The starting design is an 87-residue minibinder modelled against YhfK, a putative sugar epimerase from Actinomycetota.

Target sequence: MTRIIIIGGHGKVARKATPLLVEDGHEVTSVIRDPDQSAAISKLGAEPAVADVASMQQRELEDLLRGHDLVVWSAGAGGGSAEKTYAVDRDAAIRSMDAAAAAGAERYVMVSYFGAGPDHGVPADNAFFHYAEAKAAADTHLEESALKWTILKPSALTEGPTTGRIDVRSADAGEVSRGNVAAVIRAVAGADPAAVAGLTIPFNDGDTPIEEGLRHVR

Starting binder: MSLDESEEMIEKKAKALDFPDDFDEAFDLLMKLLKEHADKAVDFLDKILEKSDAEIFKEMLKYHKKNSKDDKEAISFFVRQVEIMVV

Co-folded model of the target and the binder:
């Protein structure tokens, strides 16, 4: 049993991951911005926590994260603006990492994307550039932290079936169902922390059972 | 479903949405319609995005329209990047 807090709890991946984590006997807290979403979160078996993490200072985030073992970042600004992208995907993510460390939440799972990093290659006149820059900065900060971190780099997200099977070997980004990303979050949460700490896991849908795929990345 | 019925449904849904908080619902509907109306999907995307505050998605669509050989390719690249961002 792990005490898990999901930042971005109303997101499509998070809503698929939450019932899997609850089924496995974990205590799940789901951070949401809109209090009207609380009933839906409770129906999934999680405890809703209404907070706008982009507006919170580090000490407020420490209070939110205190008492949890694992922080899952599955949030994003969406297609709003570059300012919101940097505020959420870079700055709030980084503050949550610093807050997790200070609050004693030892584990951190980042939902990043396939191709994220300082050499992401996105041209500056493609507005996706801002998202790529924000995720690169957040991933780098996490990699340099003392947290027991795991960085998930799924490719383009689809509403395809949840097969429980992925591809961790391809060098090329493809597609991956949000259900399979949720199943990977479940597998990482249930794994021995030492087995998944310090792993970056780029993946697509594929033919390898998730547990086997995680062993291949090591 | 006819093209006119699809456009009316999208416009009604878009007027009811509070972007960016409702973008996920609008995007799911849009993706379903793109599969059925690929040859006109750019025009549908422009209509949806113009009514929203999704500045990054607007600029991404402009980028791919400029840098792709045709509308089908532009939509494919745009959608792939949006799907990365909408977790």
């Amino acid at each position: 049993m792990t005490r898990i807090i999901i930042i971005g709890g109303h997101g499509k991946v998070a809503r698929k991951a939450t019932p899997l984590l609850v089924e496995d006997g974990h205590e799940v807290t789901s951070v949401i911005r809109d209090p009207d979403q609380s009933a839906a979160i409770s129906k999934l078996g999680a405890e809703p926590a209404v907070a706008d993490v982009a507006s919170m200072q580090q000490r407020e985030l420490e209070d939110l994260l205190r008492g949890h073992d694992l922080v899952v970042w599955s949030a994003g600004a969406g297609g709003g603006s570059a300012e919101k992208t940097y505020a959420v995907d870079r700055d709030a993510a980084i503050r949550s990492m610093d807050a997790a460390a200070a609050a004693g939440a030892e584990r951190y799972v980042m939902v990043s994307y396939f191709g994220a990093g300082p050499d992401h290659g996105v041209p500056a006149d493609n507005a996706f550039f801002h998202y790529a820059e924000a995720k690169a900065a957040a991933d780098t900060h996490l990699e340099e932290s003392a947290l027991k971190w795991t960085i998930l780099k799924p490719s383009a997200l689809t509403e395809g079936p949840t097969t429980g099977r992925i591809d961790v070997r391809s060098a090329d980004a493809g597609e991956v169902s949000r259900g399979n990303v949720a199943a990977v979050i479940r597998a990482v949460a249930g794994a021995d922390p030492a087995a998944v700490a310090g792993l970056t896991i780029p993946f697509n849908d594929g033919d390898t059972p998730i547990e086997e795929g995680l062993r291949h990345v090591r | 479903m006819s093209l006119d019925e699809s456009e009316e449904m999208i416009e009604k849904k878009a007027k009811a949405l509070d972007f960016p908080d409702d973008f996920d619902e609008a995007f799911d509907l849009l993706m379903k319609l793109l599969k059925e109306h690929a040859d006109k999907a750019v025009d549908f995307l422009d209509k949806i995005l113009e009514k929203s505050d999704a500045e990054i998605f607007k600029e991404m669509l402009k980028y791919h329209k400029k840098n792709s050989k045709d509308d089908k390719e532009a939509i494919s690249f745009f959608v792939r990047q949006v799907e990365i961002m909408v977790v």

The binder's fourth helix rests against the target's glycine-rich loop at Gly78 to Gly80 and reaches across to Ala127 and Phe128. Its fifth helix meets the target's aromatic Tyr113, Phe128 and Tyr131, while its tail and second helix both touch target Lys12. Every structure and binding effect described here is computed, and none is an experimental measurement.

## Candidate 1: F77N

Binder Phe77, in the fifth helix, makes no lasting contact with the target. When you put F77N into the binder, predicted affinity roughly holds.

Asn77 has no regular partner either, which may be why exchanging an aromatic ring for a small amide matters so little. The starting design remains the current lead.

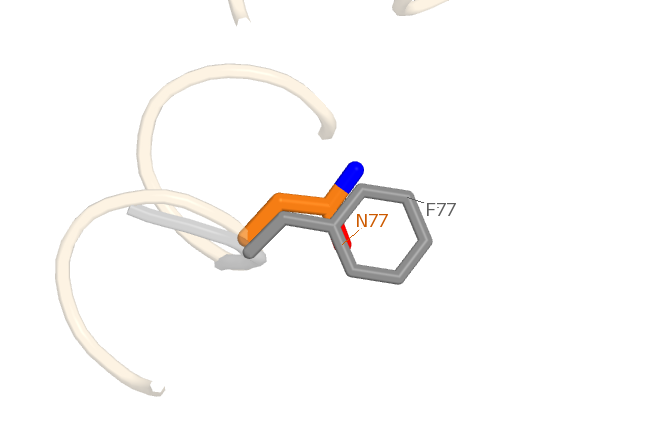
F77N, with the old side chain in gray and the new in orange; target residues, blue in these close-ups, are too distant to appear here. In every panel, a dashed line is a polar contact in that particular model; the description keeps to bonds found in a majority of the models.

## Candidate 2: E55D

Binder Glu55, in the fourth helix, forms backbone-to-backbone hydrogen bonds with target Gly79 and Gly80 and leans on Ser81. With E55D in place, the binder about matches the current lead in predicted binding.

The shorter Asp55 gives up Ser81 but keeps the hydrogen bonds, suggesting that the backbone does the useful work here. The mutation is not kept.

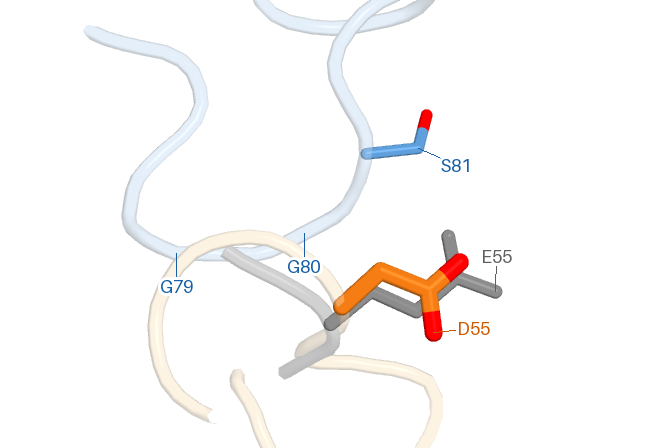
E55D beside target Gly79, Gly80 and Ser81.

## Candidate 3: D24H

Binder Asp24, in the second helix, rests against target Lys12. In terms of predicted binding, D24H leaves the binder on par with the current lead.

His24 still touches Lys12 and adds target Gly11. Asp24 has no salt bridge in this pose, so removing its charge may cost little. The current lead keeps its aspartate.

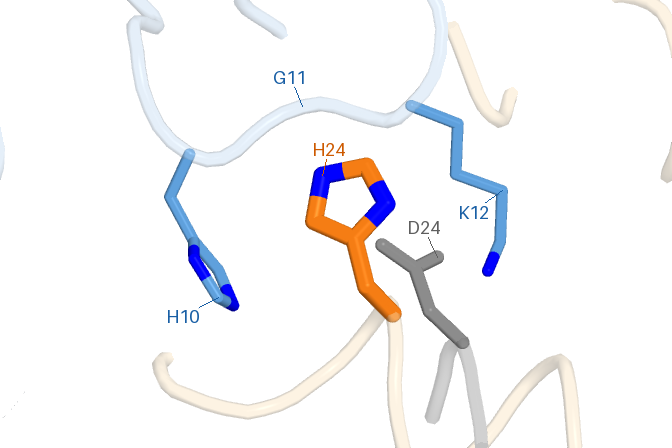
D24H with target His10, Gly11 and Lys12.

## Candidate 4: D28N

One turn along the same helix, binder Asp28 forms a salt bridge with target Lys12. The binder bearing D28N is predicted to stick to the target better than the current lead.

Asn28 hydrogen-bonds to Lys12 and lies against target Glu159. Elsewhere, binder Asp24 takes over the salt bridge to Lys12, binder Lys35 pairs with target Glu175, and binder Val87 reaches target Leu157. A neutral amide probably suits a spot between a positive and a negative side chain, since it can bond to one without repelling the other. D28N is carried forward.

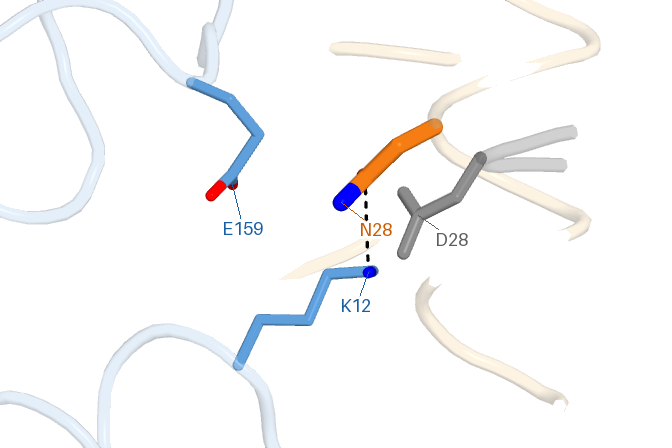
D28N with target Lys12 and Glu159.

## Candidate 5: H64F

Binder His64, in the fourth helix, only grazes target Asn126. Computed binding after H64F is far weaker.

The variant cannot be placed reliably on the target, so there are no new contacts to interpret. Perhaps the larger, nonpolar ring fits poorly near a polar loop or disturbs the binder's own packing. His64 stays.

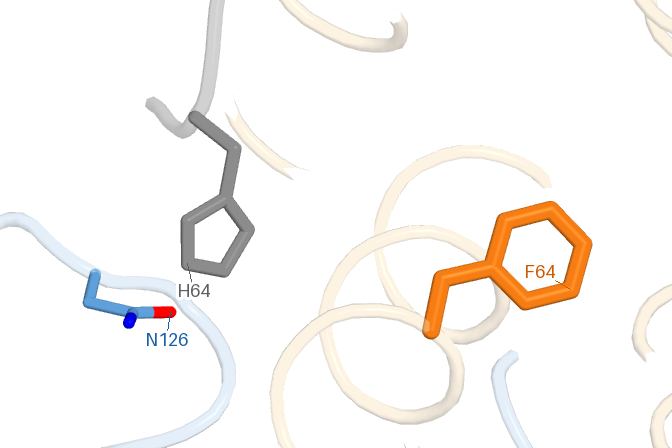
H64F near target Asn126, with the variant laid onto the earlier design's pose.

## Candidate 6: E59R

Binder Glu59, also in the fourth helix, brushes target Ala127. If E59R is applied, binding is expected to drop sharply.

Again, no trustworthy bound arrangement emerges. Reversing the charge and lengthening the side chain might upset how this helix sits, but the faint original contact does not explain so large a loss. The mutation is dropped.

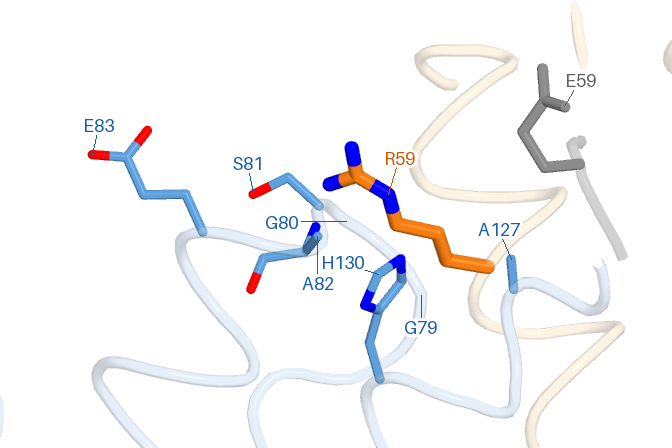
E59R laid onto the earlier design's pose, with target Gly79 through Glu83, Ala127 and His130.

## Candidate 7: D24Q

In the current lead, binder Asp24 forms salt bridges with target Lys12 and Arg15. When you put D24Q into the binder, predicted affinity falls.

Gln24 only skims target Lys12 and Arg178. Binder Phe27 and Asn28 lose their hold on Lys12, and Asn28 also leaves Glu159, although binder Glu83 gains a salt bridge to Arg178. Histidine was tolerated here before D28N, so the negative charge seems to matter once it is engaged in salt bridges. Asp24 stays.

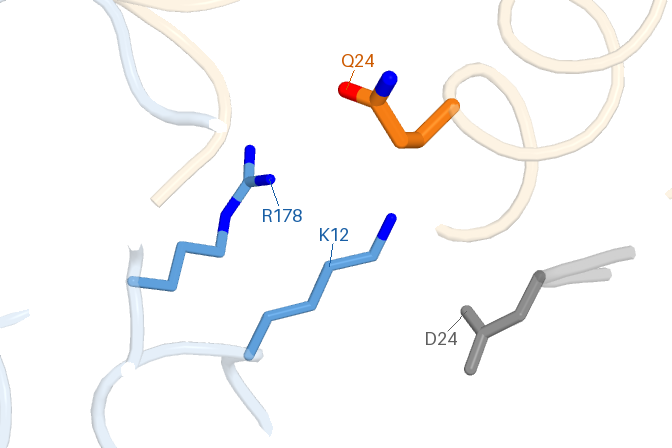
D24Q with target Lys12 and Arg178, the old binder laid onto the new pose.

## Candidate 8: D46E

Binder Asp46 sits in the third helix, with no regular partner on the target. With D46E in place, the binder is predicted to outperform the current lead.

Glu46 has no partner either. Elsewhere, binder Asp21 gains contact with target His10 and a backbone hydrogen bond to Arg15. Less favorably, binder Asp22 approaches the like-charged target Asp34, and Asn28 loses its hydrogen bond to target Lys12. Glutamate generally suits helices better than aspartate, so the benefit may be indirect, though the contacts do not settle it. D46E is carried forward.

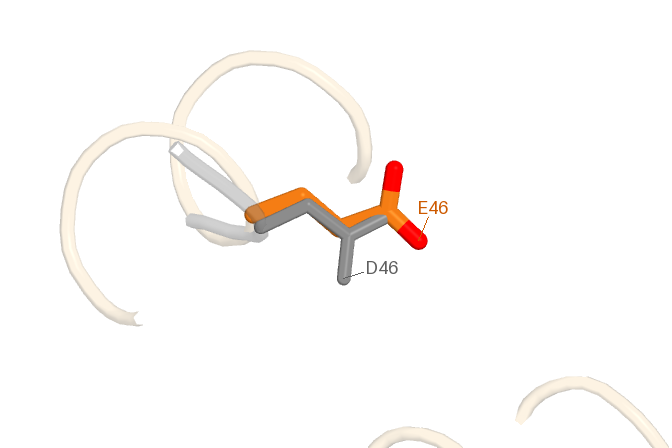
D46E, with no target residue close enough to be drawn.

## Candidate 9: D70S

Binder Asp70 lies in a loop and makes no persistent target contact. In terms of modelled binding, D70S makes the binder far inferior to the current lead.

Ser70 likewise stays out of the interface. Binder Asp21 loses its new contacts with target His10 and Arg15, while Asp22 moves away from target Asp34. The aspartate at position 70 may help shape its loop, but no direct contact accounts for the drop. D70S is set aside.

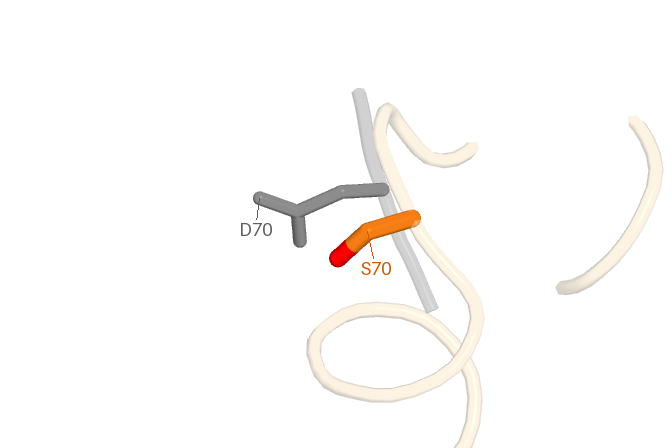
D70S, with no target residue near enough to show.

## Candidate 10: R80I

Binder Arg80, in the fifth helix, hydrogen-bonds to the backbone of target Ala173 and Gly174 and lies against Ala173. The binder bearing R80I is predicted to hold the target less well than the current lead.

Ile80 makes only glancing contact with target Ala156. Binder Asp21 again loses target His10 and Arg15, though Asn28 regains its bond to target Lys12. Isoleucine's side chain lacks arginine's reach and hydrogen-bond donors, which probably explains the loss. Arg80 stays.

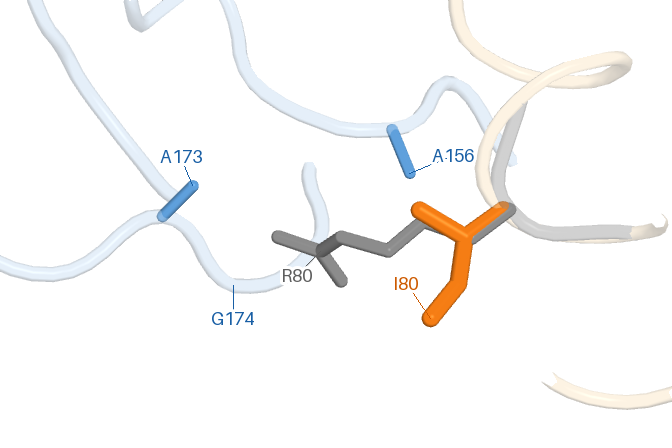
R80I with target Ala156, Ala173 and Gly174.

## Candidate 11: V86Y

Binder Val86, in the tail, nestles against target Lys12 and makes a backbone hydrogen bond to Arg178. Predicted binding after V86Y is much weaker.

Tyr86 keeps the hydrogen bond but loses Lys12. Binder Asp21 also lets go of target His10 and Arg15, while binder Glu83 pairs with Arg178. The ring is probably too bulky to sit where valine does. The current lead is unchanged.

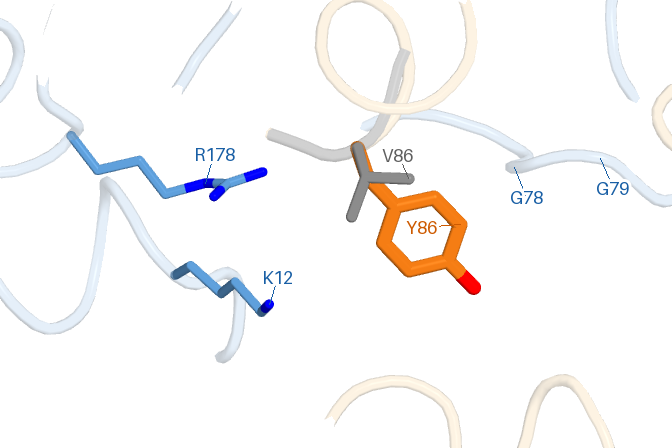
V86Y with target Lys12, Gly78, Gly79 and Arg178.

## Candidate 12: K12I

The binder's own Lys12, in its first helix, has no sustained contact with the target. If K12I is applied, binding is expected to go up.

Ile12 does not engage the target either, but binder Ile84 now touches target Tyr131, and binder Asp22 no longer crowds target Asp34. Isoleucine may improve the binder's internal packing and so adjust the interface from a distance, although that link is uncertain. K12I is carried forward.

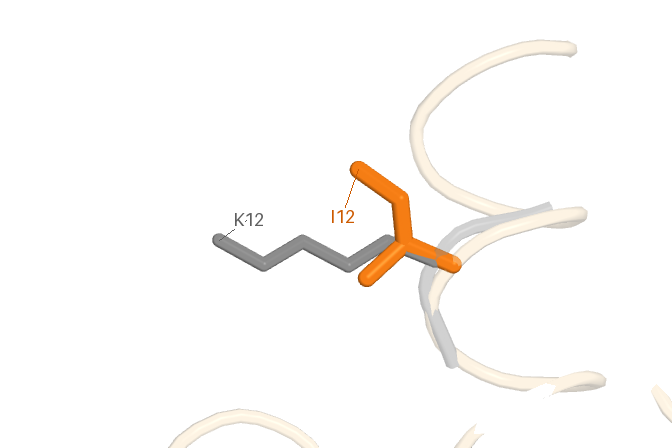
The binder's K12I, with no target residue within drawing distance.

## Candidate 13: D24Y

Binder Asp24 still holds its salt bridges to target Lys12 and Arg15. When you put D24Y into the binder, predicted affinity falls steeply.

Tyr24 lies against target Lys12 and hydrogen-bonds to Arg178, but the salt bridges are gone. Binder Pro20 and Asp21 lose contacts along target His10 to Lys12, while binder Ile56 and Phe57 gain some around the glycine-rich loop. As with glutamine, the missing charge is the likely cause, and the added bulk may deepen the loss. Asp24 is retained.

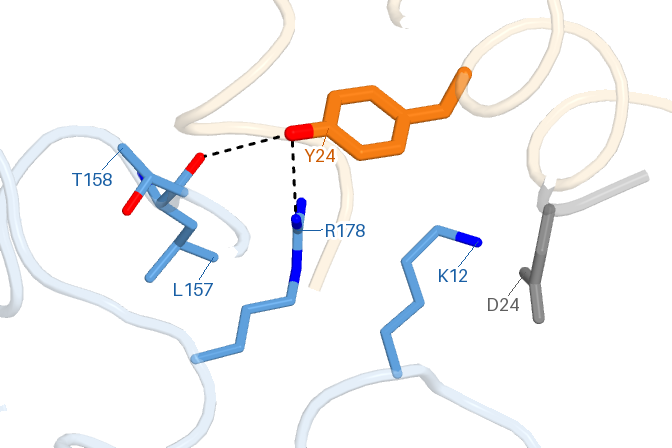
D24Y with target Lys12, Leu157, Thr158 and Arg178, the old binder laid onto the new pose.

## Candidate 14: A54E

Binder Ala54, in the loop before the fourth helix, sits against target Gly79. With A54E in place, the binder is predicted to underperform the current lead by a wide margin.

Glu54 keeps that contact and hydrogen-bonds to the backbone of target Gly80. Binder Arg80 and Gln81 gain hydrogen bonds too, but Pro20 and Asp21 lose contacts with target Gly11, Lys12 and Arg15. Fitting a long, charged side chain here may shift the binder at the expense of that other patch. The mutation is dropped.

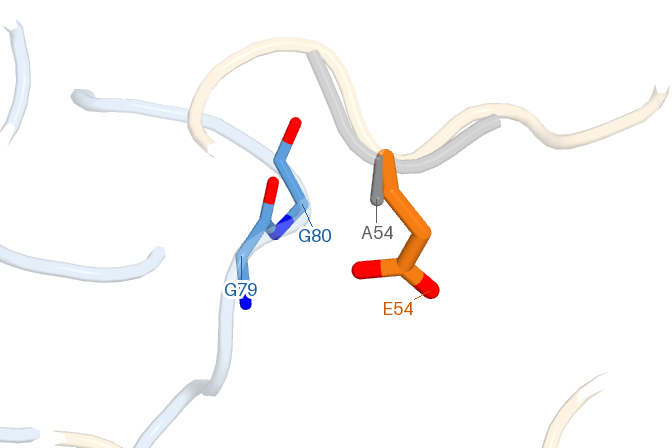
A54E beside target Gly79 and Gly80.

## Candidate 15: V87T

Binder Val87 forms backbone-to-backbone hydrogen bonds with target Lys12 and Val13 and tucks against Val13, Ser74 and Leu157. In terms of predicted binding, V87T leaves the binder about level with the current lead.

Thr87 keeps the backbone bonds and Leu157, trading the other packing for a hydrogen bond to the backbone of Ser74. Binder Gln81 bonds to target Asn126, and binder Glu83 shifts from target Ala156 and Glu175 toward Leu157 and Arg178. Threonine's valine-like shape probably makes this an even exchange. Val87 stays.

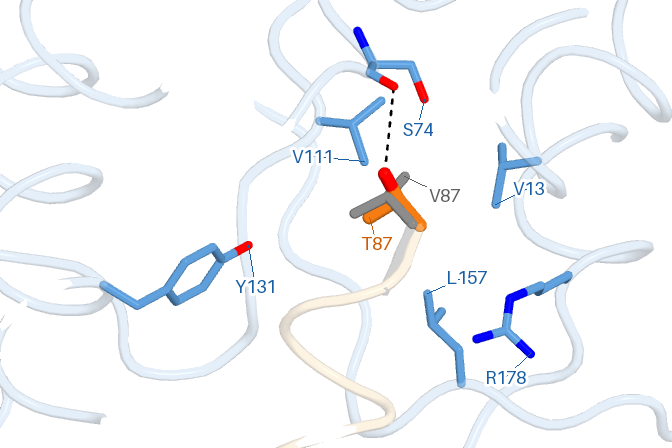
V87T among target Val13, Ser74, Val111, Tyr131, Leu157 and Arg178.

## What the target asks of a binder

The best design carries D28N, D46E and K12I, and its predicted binding is far better than that of the starting design, with a confidently modelled interface.

Final binder: MSLDESEEMIEIKAKALDFPDDFDEAFNLLMKLLKEHADKAVDFLEKILEKSDAEIFKEMLKYHKKNSKDDKEAISFFVRQVEIMVV

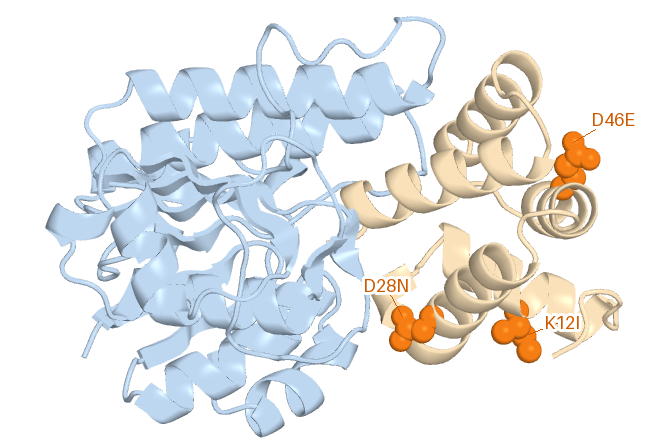
The whole final complex, with the target in pale blue, the binder in pale orange and the side chains that differ from the start as orange spheres.

The predictions favor a binder that holds several patches at once. Nonpolar Met60, Ile84 and Met85 cover the target's aromatic patch around Phe128, though no candidate tests them. Binder positions 55 and 56 grip the glycine-rich loop through their backbones, and position 87 does the same at target Lys12 and Val13. Either glutamate or aspartate serves at 55, and valine or threonine at 87.

Facing target Lys12, Arg15 and Glu159, the favored pairing is a negative Asp24 with a neutral Asn28. Binder Lys35 complements target Glu175, and position 80 does better with a long hydrogen-bond donor than with isoleucine. Away from the interface, the predictions prefer Ile12 and Glu46 in the binder.

They argue against removing the charge at binder position 24 once it forms salt bridges, and against large side chains in place of Ala54 or Val86. They also favor keeping binder Glu59, His64 and Asp70, where a substitution can be costly despite little or no contact with the target.